The target was LptC, the periplasmic protein of the LPS export ABC transporter from Anditalea andensis: MLFIATAVLVSCESGEDELLKNPVQIDNYFPLSQFIDRQIGLLDGRKIGKEININGEKQHLEQVLNVQDWREEFDWLIQSDINKASLAQSYHTEEQGNRIAHTLKSGEQGTLQQMEILYEGDQVKEINIISSRKNTFYQSKAIGRLTVSGDGLIDFYSLESIQKVWFLEPNNLIVNSRVHD

The starting design was a 72-residue minibinder: MRYKDLSEEEKEDMKRRKERIVAILRKNGLTKEADDLKEFYDDIVYNGAKGFNMPERFIKVLEKFEKKYKNE

Computed backbone of the complex, before any changes:
Amino acid sequence: MLFIATAVLVSCESGEDELLKNPVQIDNYFPLSQFIDRQIGLLDGRKIGKEININGEKQHLEQVLNVQDWREEFDWLIQSDINKASLAQSYHTEEQGNRIAHTLKSGEQGTLQQMEILYEGDQVKEINIISSRKNTFYQSKAIGRLTVSGDGLIDFYSLESIQKVWFLEPNNLIVNSRVHD
Amino acid sequence: MRYKDLSEEEKEDMKRRKERIVAILRKNGLTKEADDLKEFYDDIVYNGAKGFNMPERFIKVLEKFEKKYKNE
């Protein structure tokens, strides 16, 4: 009985090979969008207490968020992922103890100015983000922070955003959110 | 108000008005202003939650140009 060995041209399938075949996404920096995607799935149905301050006017609300709500809530974090081919060489990485930071190189263009990740062991404990954009019509600066509980879930996040549009008055937003249950 | 809070009609109206003004700016040799206006629009639509009240503020920028180029 003759065994027909299938001559399979086995491409070396590795994570590196798949990244090279998808030039839009790279793996140079902290995988922020992947981290947030995992969090969204785990946070489904969780309740938040939110304090919103718009130009000095404060309000508080509580709400239960589903996956779609969390994706919208964390859109600013997802958009802060810098693993894009156009940014492959735009950031320098500093690693010091339990801290990793990606900082925009001098002379480079990018909205994200700095991403800082604080670890405890192998676990993310805190992420800090500074973003800035400026052109003829507007200036935007945002400072984001999130923390992770011992269970590995985001338990707090904040966004402070300052926006100035050409001839209009500045607009200031501060949001602080705590995740419960 | 955020971009996601707009109706589909309001989103399409903002897009059409942006395209018209960008085209006028390019036609008049104001390429940087055209690119910057498009970048502002793109930030509102595609680049996250940084745009609290930004659609309304962007519309005011468009209106300023629409008054300037009323007969074009």
């Amino acid at each position: 009985m003759l065994f027909i060995a299938t001559a399979v041209l086995v491409s070396c399938e590795s994570g590196e090979d798949e990244l090279l075949k998808n030039p839009v996404q790279i793996d140079n920096y902290f995988p922020l969008s992947q981290f947030i995607d995992r969090q969204i799935g785990l946070l489904d149905g969780r309740k938040i207490g939110k304090e919103i301050n718009i130009n000095g006017e404060k309000q508080h609300l509580e709400q239960v968020l589903n996956v779609q709500d969390w994706r919208e809530e964390f859109d600013w974090l997802i958009q802060s992922d810098i693993n894009k081919a156009s940014l492959a060489q735009s950031y320098h990485t500093e690693e010091q103890g339990n801290r990793i930071a990606h900082t925009l190189k001098s002379g480079e263009q990018g909205t994200l100015q700095q991403m800082e990740i604080l670890y405890e062991g192998d676990q993310v404990k805190e992420i800090n983000i500074i973003s800035s954009r400026k052109n003829t019509f507007y200036q935007s600066k945002a400072i984001g922070r999130l923390t992770v509980s011992g269970d590995g879930l985001i338990d707090f996040y904040s966004l402070e955003s300052i926006q100035k549009v050409w001839f209009l008055e500045p607009n200031n937003l501060i949001v602080n959110s705590r995740v419960h249950d | 108000m955020r971009y996601k809070d707009l109706s589909e009609e309001e989103k399409e109206d903002m897009k059409r008005r942006k395209e018209r003004i960008v085209a006028i700016l390019r036609k008049n040799g104001l390429t940087k202003e055209a690119d910057d206006l498009k970048e502002f629009y793109d930030d509102i639509v595609y680049n996250g939650a940084k745009g609290f009240n930004m659609p309304e503020r962007f519309i005011k920028v468009l209106e300023k140009f629409e008054k300037k180029y009323k007969n074009e």

The site lay mostly on the target's strands and loops. Binder helix 2 met target R133 and the stretch from N135 to Y138, while helix 3 covered a hydrophobic patch including target F137, V165, W166 and L168. The loop between these helices reached target I54, Q163 and N171, and binder R2 and K4 formed salt bridges with target E72.

Every structure and binding outcome described here was computed rather than measured. Each variant was compared with the parent sequence, meaning the best design up to that point.

## Variant 1: F52M

F52M, in the binder's connecting loop, was predicted to be tolerated. Phenylalanine had rested against target I54, with a backbone hydrogen bond to N171. Methionine instead lay along target S161, Q163 and N171 through L173. The exchange appeared roughly even, and the parent sequence was kept.

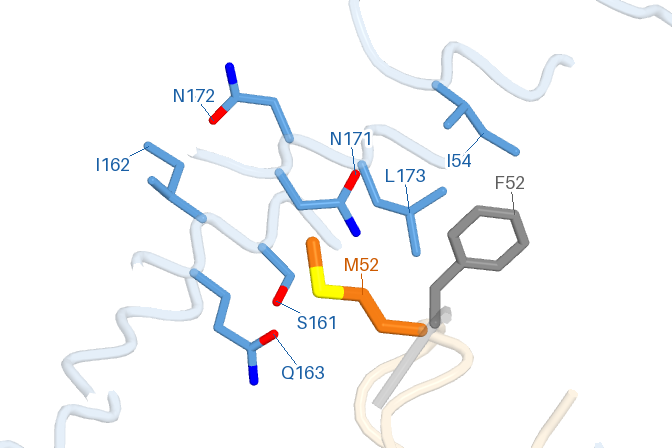
F52M with the old side chain in gray, the new in orange, and target residues including I54, Q163 and L173 in blue. Only one of the repeated predictions is pictured each time, with dashes for its possible hydrogen bonds; the text follows the consensus of the predictions, so the two can differ.

## Variant 2: D36S and K60M

With D36S in helix 2 and K60M in helix 3, computed binding went down sharply. Serine retained a hydrogen bond to target T136 but lost the aspartate's bond to that residue's backbone. Methionine contacted target L168 as lysine had. The missing bond was a plausible cause, although the mutations were not tested separately.

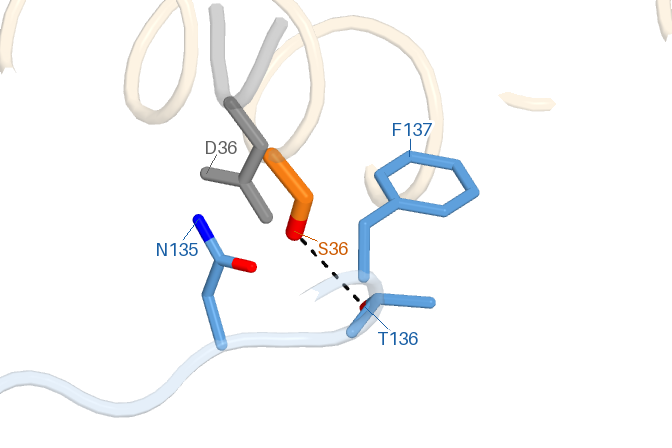
D36S beside target N135, T136 and F137.

## Variant 3: R57L

R57L in helix 3 left predicted affinity about the same. Leucine preserved the arginine's contacts with target V165 and L168 while giving up a hydrogen bond to the E169 backbone. Nonpolar contact seemed sufficient here, but the parent sequence stayed unchanged.

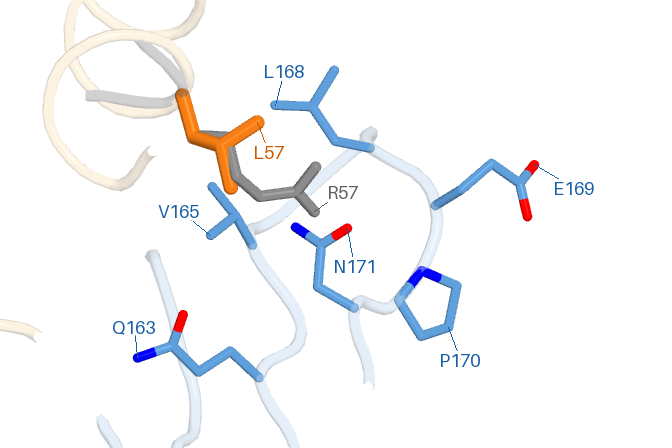
R57L near target V165, L168 and E169.

## Variant 4: E39Y

The helix 2 mutation E39Y was computed to be neutral and was not adopted. Glutamate had made a salt bridge with target R133 and a hydrogen bond to N135. Tyrosine leaned against target R133 and Y138, so ring packing may have compensated for the lost polar interactions.

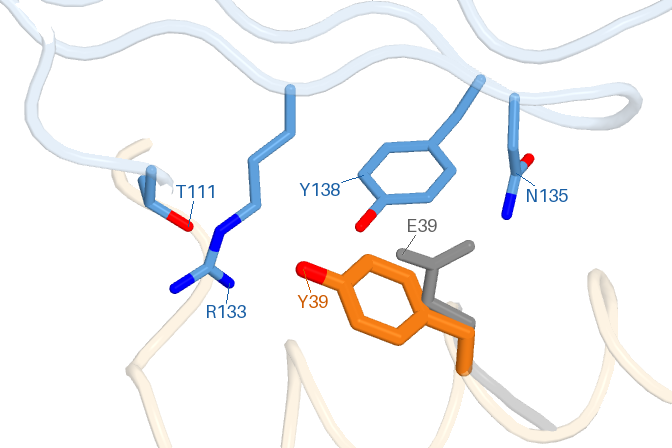
E39Y near target R133, N135 and Y138, with the old binder laid onto the new pose.

## Variant 5: E33I and F65H

Together, E33I in helix 2 and F65H in helix 3 were predicted to be severely damaging. Both original residues had contacted target F137, and binder F65 also met target W166. The variant could not be placed reliably, leaving its contacts unknown. A more polar histidine may have suited this aromatic patch poorly, but either mutation could have been responsible.

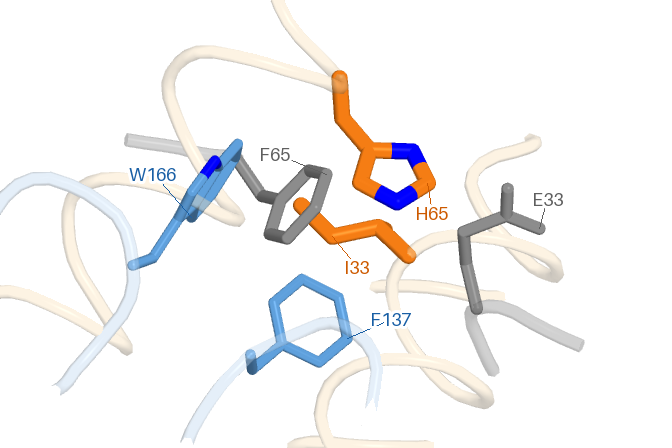
F65H and E33I near target F137 and W166, with the variant laid onto the earlier design's pose.

## Variant 6: Y46F

Predicted affinity decreased with Y46F in helix 2. Tyrosine had only grazed target Q79, and phenylalanine made no consistent contact. The binder shifted, however, breaking the salt bridge from its D43 to target R133 and separating its F52 from target I54, while new contacts formed elsewhere. The hydroxyl may have supported the original arrangement indirectly.

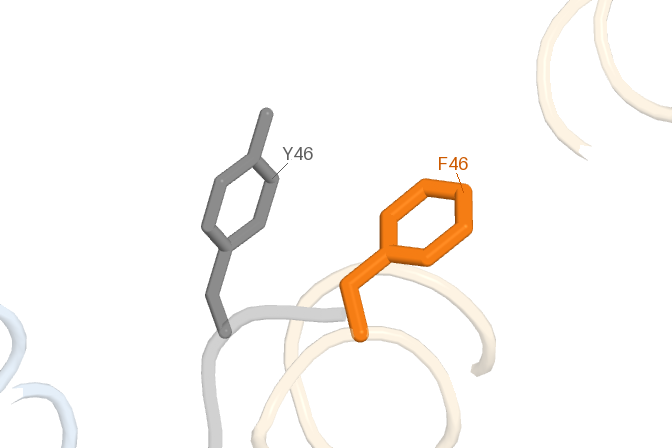
Y46F with the old binder laid onto the new pose and no target residue close enough to draw.

## Variant 7: V61Y

V61Y in helix 3 was expected to hurt binding greatly. Valine had fitted against target F137 and W166, whereas the tyrosine variant gave no trustworthy binding arrangement. The much larger side chain probably lacked room beside those rings.

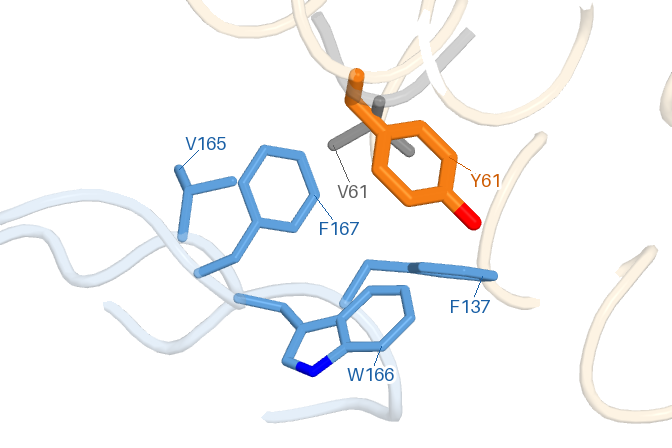
V61Y with target F137, V165, W166 and F167.

## Variant 8: F52Y and R57L

Combining F52Y in the loop with R57L in helix 3 made computed binding go up, and this became the parent sequence. Tyrosine kept the phenylalanine's interactions, extended to target I52, L173 and V175, and hydrogen-bonded to target K50. Leucine contacted target V165, L168 and N171. Binder R2 also gained a salt bridge with target E73, though it approached the like charge of target K50.

Because R57L alone had been neutral, tyrosine was the likelier source of the gain, offering a ring to the hydrophobic strands and a hydroxyl to the lysine. A joint effect remained possible.

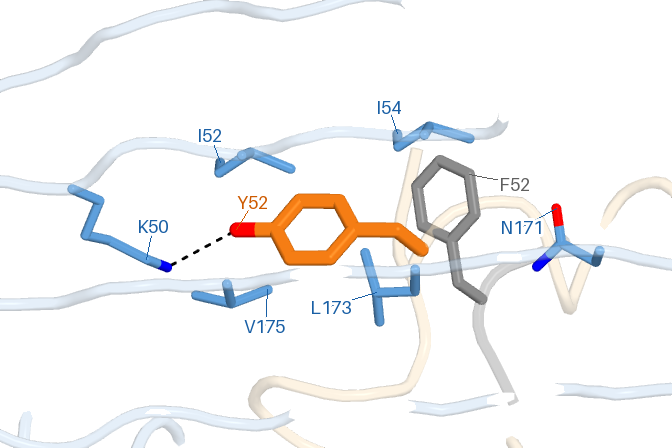
F52Y among target K50, I52, I54, L173 and V175.

## Variant 9: N53L

The loop mutation N53L was computed to be unfavorable. Asparagine had hydrogen-bonded to target N171, which leucine's side chain could not do, and leucine touched target Q163 instead. Neighboring binder Y52 lost its interactions with target K50 and I52, suggesting that N53 had helped position the loop.

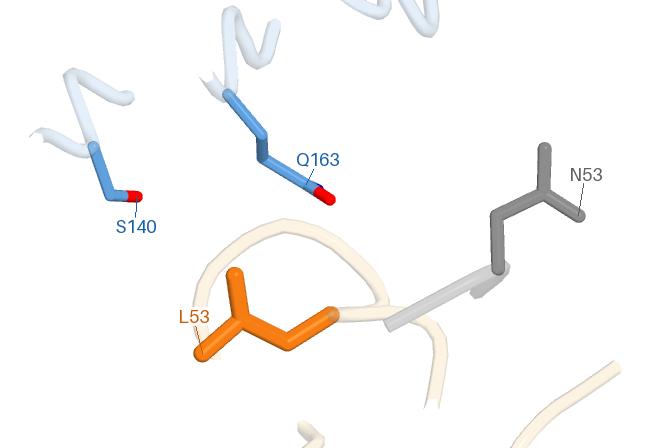
N53L near target S140 and Q163, with the old binder laid onto the new pose.

## Variant 10: F40L

Predicted affinity increased with F40L in helix 2, and the mutation was carried forward. Phenylalanine had contacted target F137, Y138 and V165, while leucine met only Y138. The contacts did not explain the gain, though a smaller hydrophobic residue may have eased crowding.

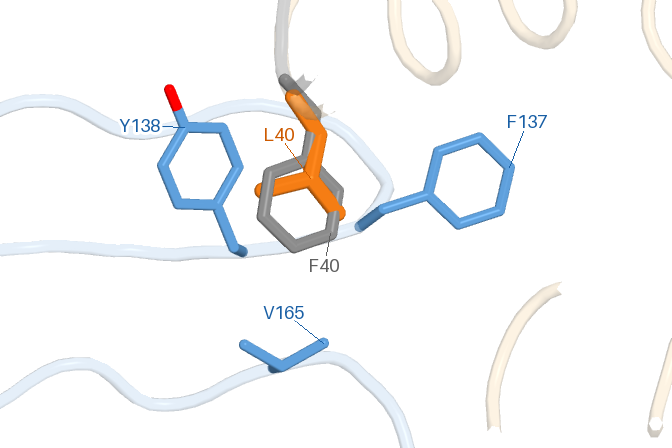
F40L beside target F137, Y138 and V165.

## Variant 11: D36A

D36A in helix 2 was expected to hurt binding. Alanine stayed against the target's N135 to F137 segment and kept the backbone hydrogen bond to N135, but the aspartate's bonds to T136 disappeared. This single mutation suggested that those side-chain bonds mattered.

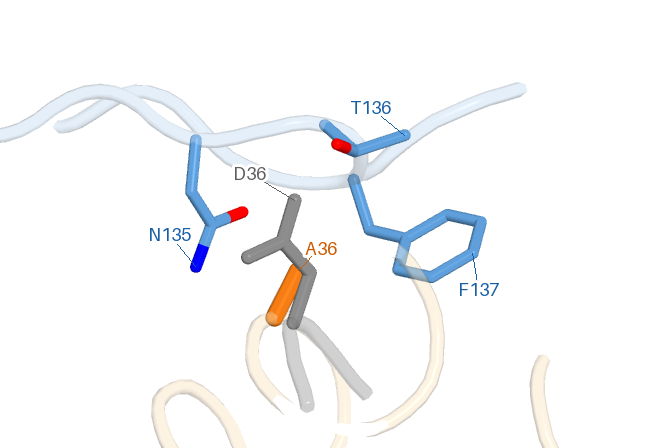
D36A next to target N135, T136 and F137.

## Variant 12: N47H

Computed binding went down steeply with the loop mutation N47H. Asparagine had brushed target D75, W76 and Q163, and histidine made similarly faint contact with E72 and D75. Binder D43 lost its packing against target Y138, but these small changes did not readily account for so large an effect.

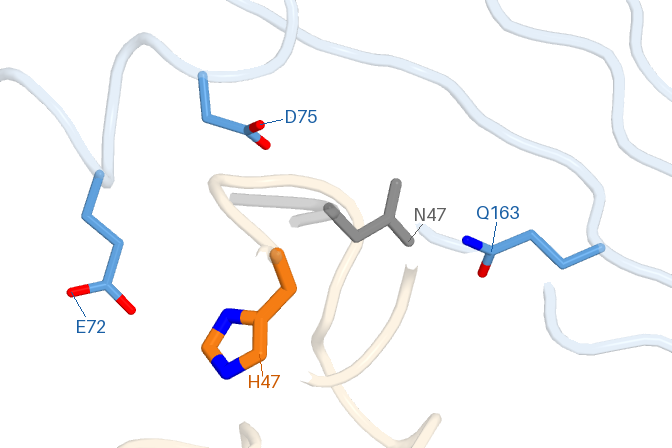
N47H near target E72, D75 and Q163.

## Variant 13: D36L

D36L in helix 2 was predicted to be highly damaging. Leucine still touched target N135, T136 and F137 but made none of the aspartate's hydrogen bonds, losing even the one alanine had kept. As with serine and alanine, proximity to this target loop seemed no substitute for the aspartate's full bonding pattern.

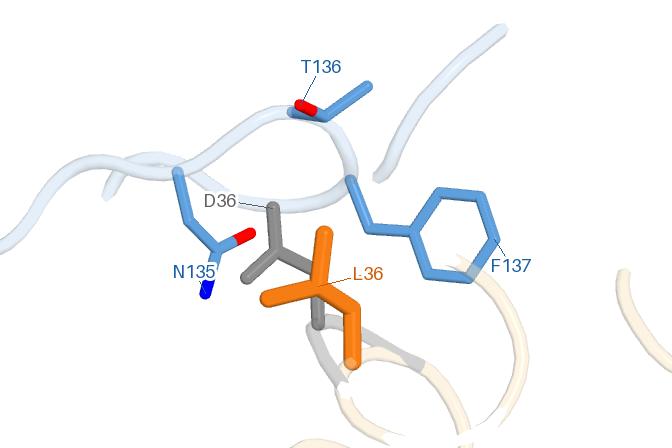
D36L against target N135, T136 and F137.

## Variant 14: Y52M

With Y52M in the loop, predicted affinity decreased greatly. Methionine kept the contact with target I54 and the backbone bond to N171, but lost I52, L173, V175 and the hydrogen bond to target K50. Methionine had earlier matched phenylalanine, so the results together suggested that tyrosine supplied something both lacked.

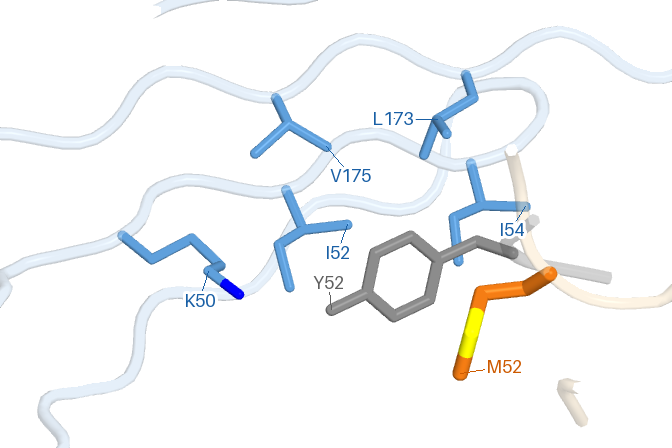
Y52M among target K50, I52, I54, L173 and V175.

## Variant 15: G48N

The loop mutation G48N was computed to be favorable and entered the parent sequence. Glycine had only skimmed target E72, E73 and D75. Asparagine hydrogen-bonded to D75 through both side chain and backbone. Binder A49 added a backbone bond to the same aspartate, and binder N47 settled against target W76 and Q79, apparently fastening the loop to the target's helix.

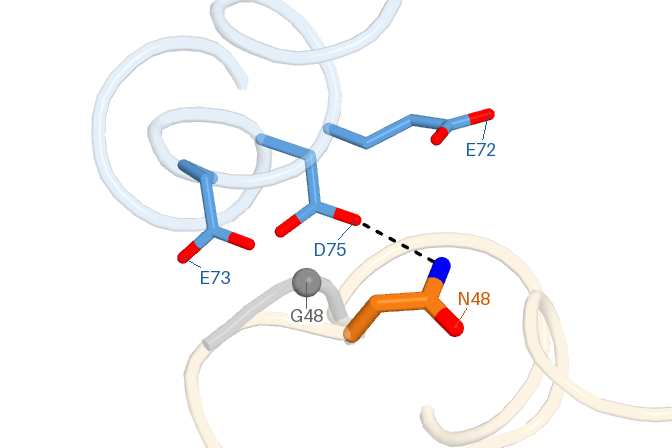
G48N beside target E72, E73 and D75.

## Variant 16: E33L

E33L in helix 2 made computed binding go down sharply. Leucine kept the glutamate's contact with target F137 and added T136. Farther away, binder R2, K4 and N47 lost interactions with target E73, E72 and W76, respectively. The local contacts did not explain the drop, but it raised the possibility that E33I had contributed in variant 5.

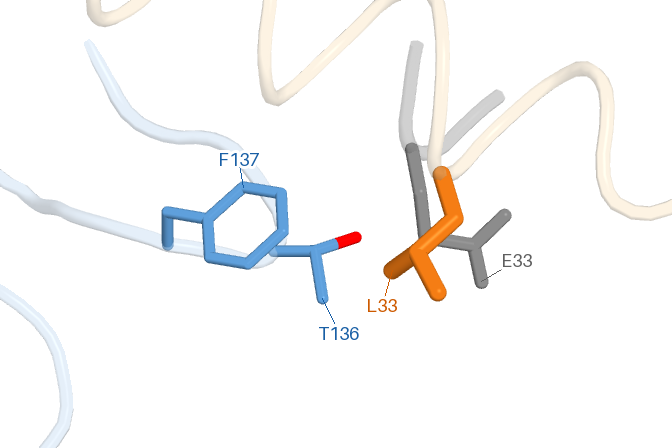
E33L near target T136 and F137.

## The final design

Variant 15 was the best overall, carrying F40L, G48N, F52Y and R57L. Its predicted affinity was far above that of the starting design, and its interface was modelled with confidence.

Its sequence was: MRYKDLSEEEKEDMKRRKERIVAILRKNGLTKEADDLKELYDDIVYNNAKGYNMPELFIKVLEKFEKKYKNE

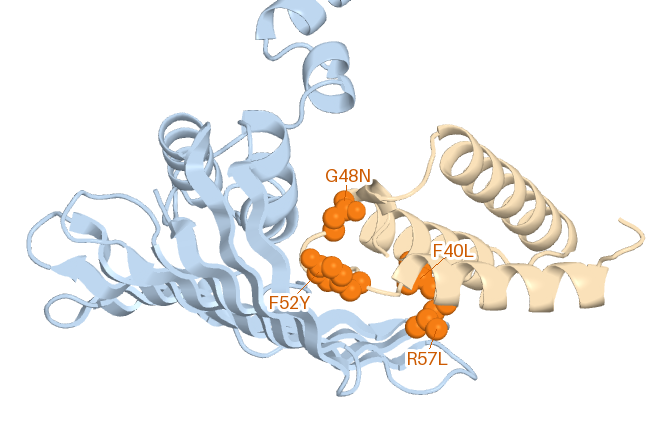
The final complex, with the target in pale blue, the binder in pale orange, and the F40L, G48N, F52Y and R57L side chains as orange spheres.

## What this target wanted

In the binder's connecting loop, the predictions favored tyrosine at 52, covering hydrophobic strand residues while bonding to target K50, and asparagines at 48 and 53, bonding to target D75 and N171. In helix 2, they favored aspartate at 36 for the target loop around T136, glutamate at 33, and leucine over phenylalanine at 40. In helix 3, the best design retained a compact valine at 61 and phenylalanine at 65 against the target's aromatic patch. Binder positions 39 and 57 were more permissive, accepting tyrosine and leucine, respectively.

The predictions disfavored nonpolar replacements at binder positions 33, 36 and 53, a bulky ring at 61, and methionine in place of Y52. They also favored leaving binder Y46 and N47 alone, even though both had made only faint target contact when they were mutated.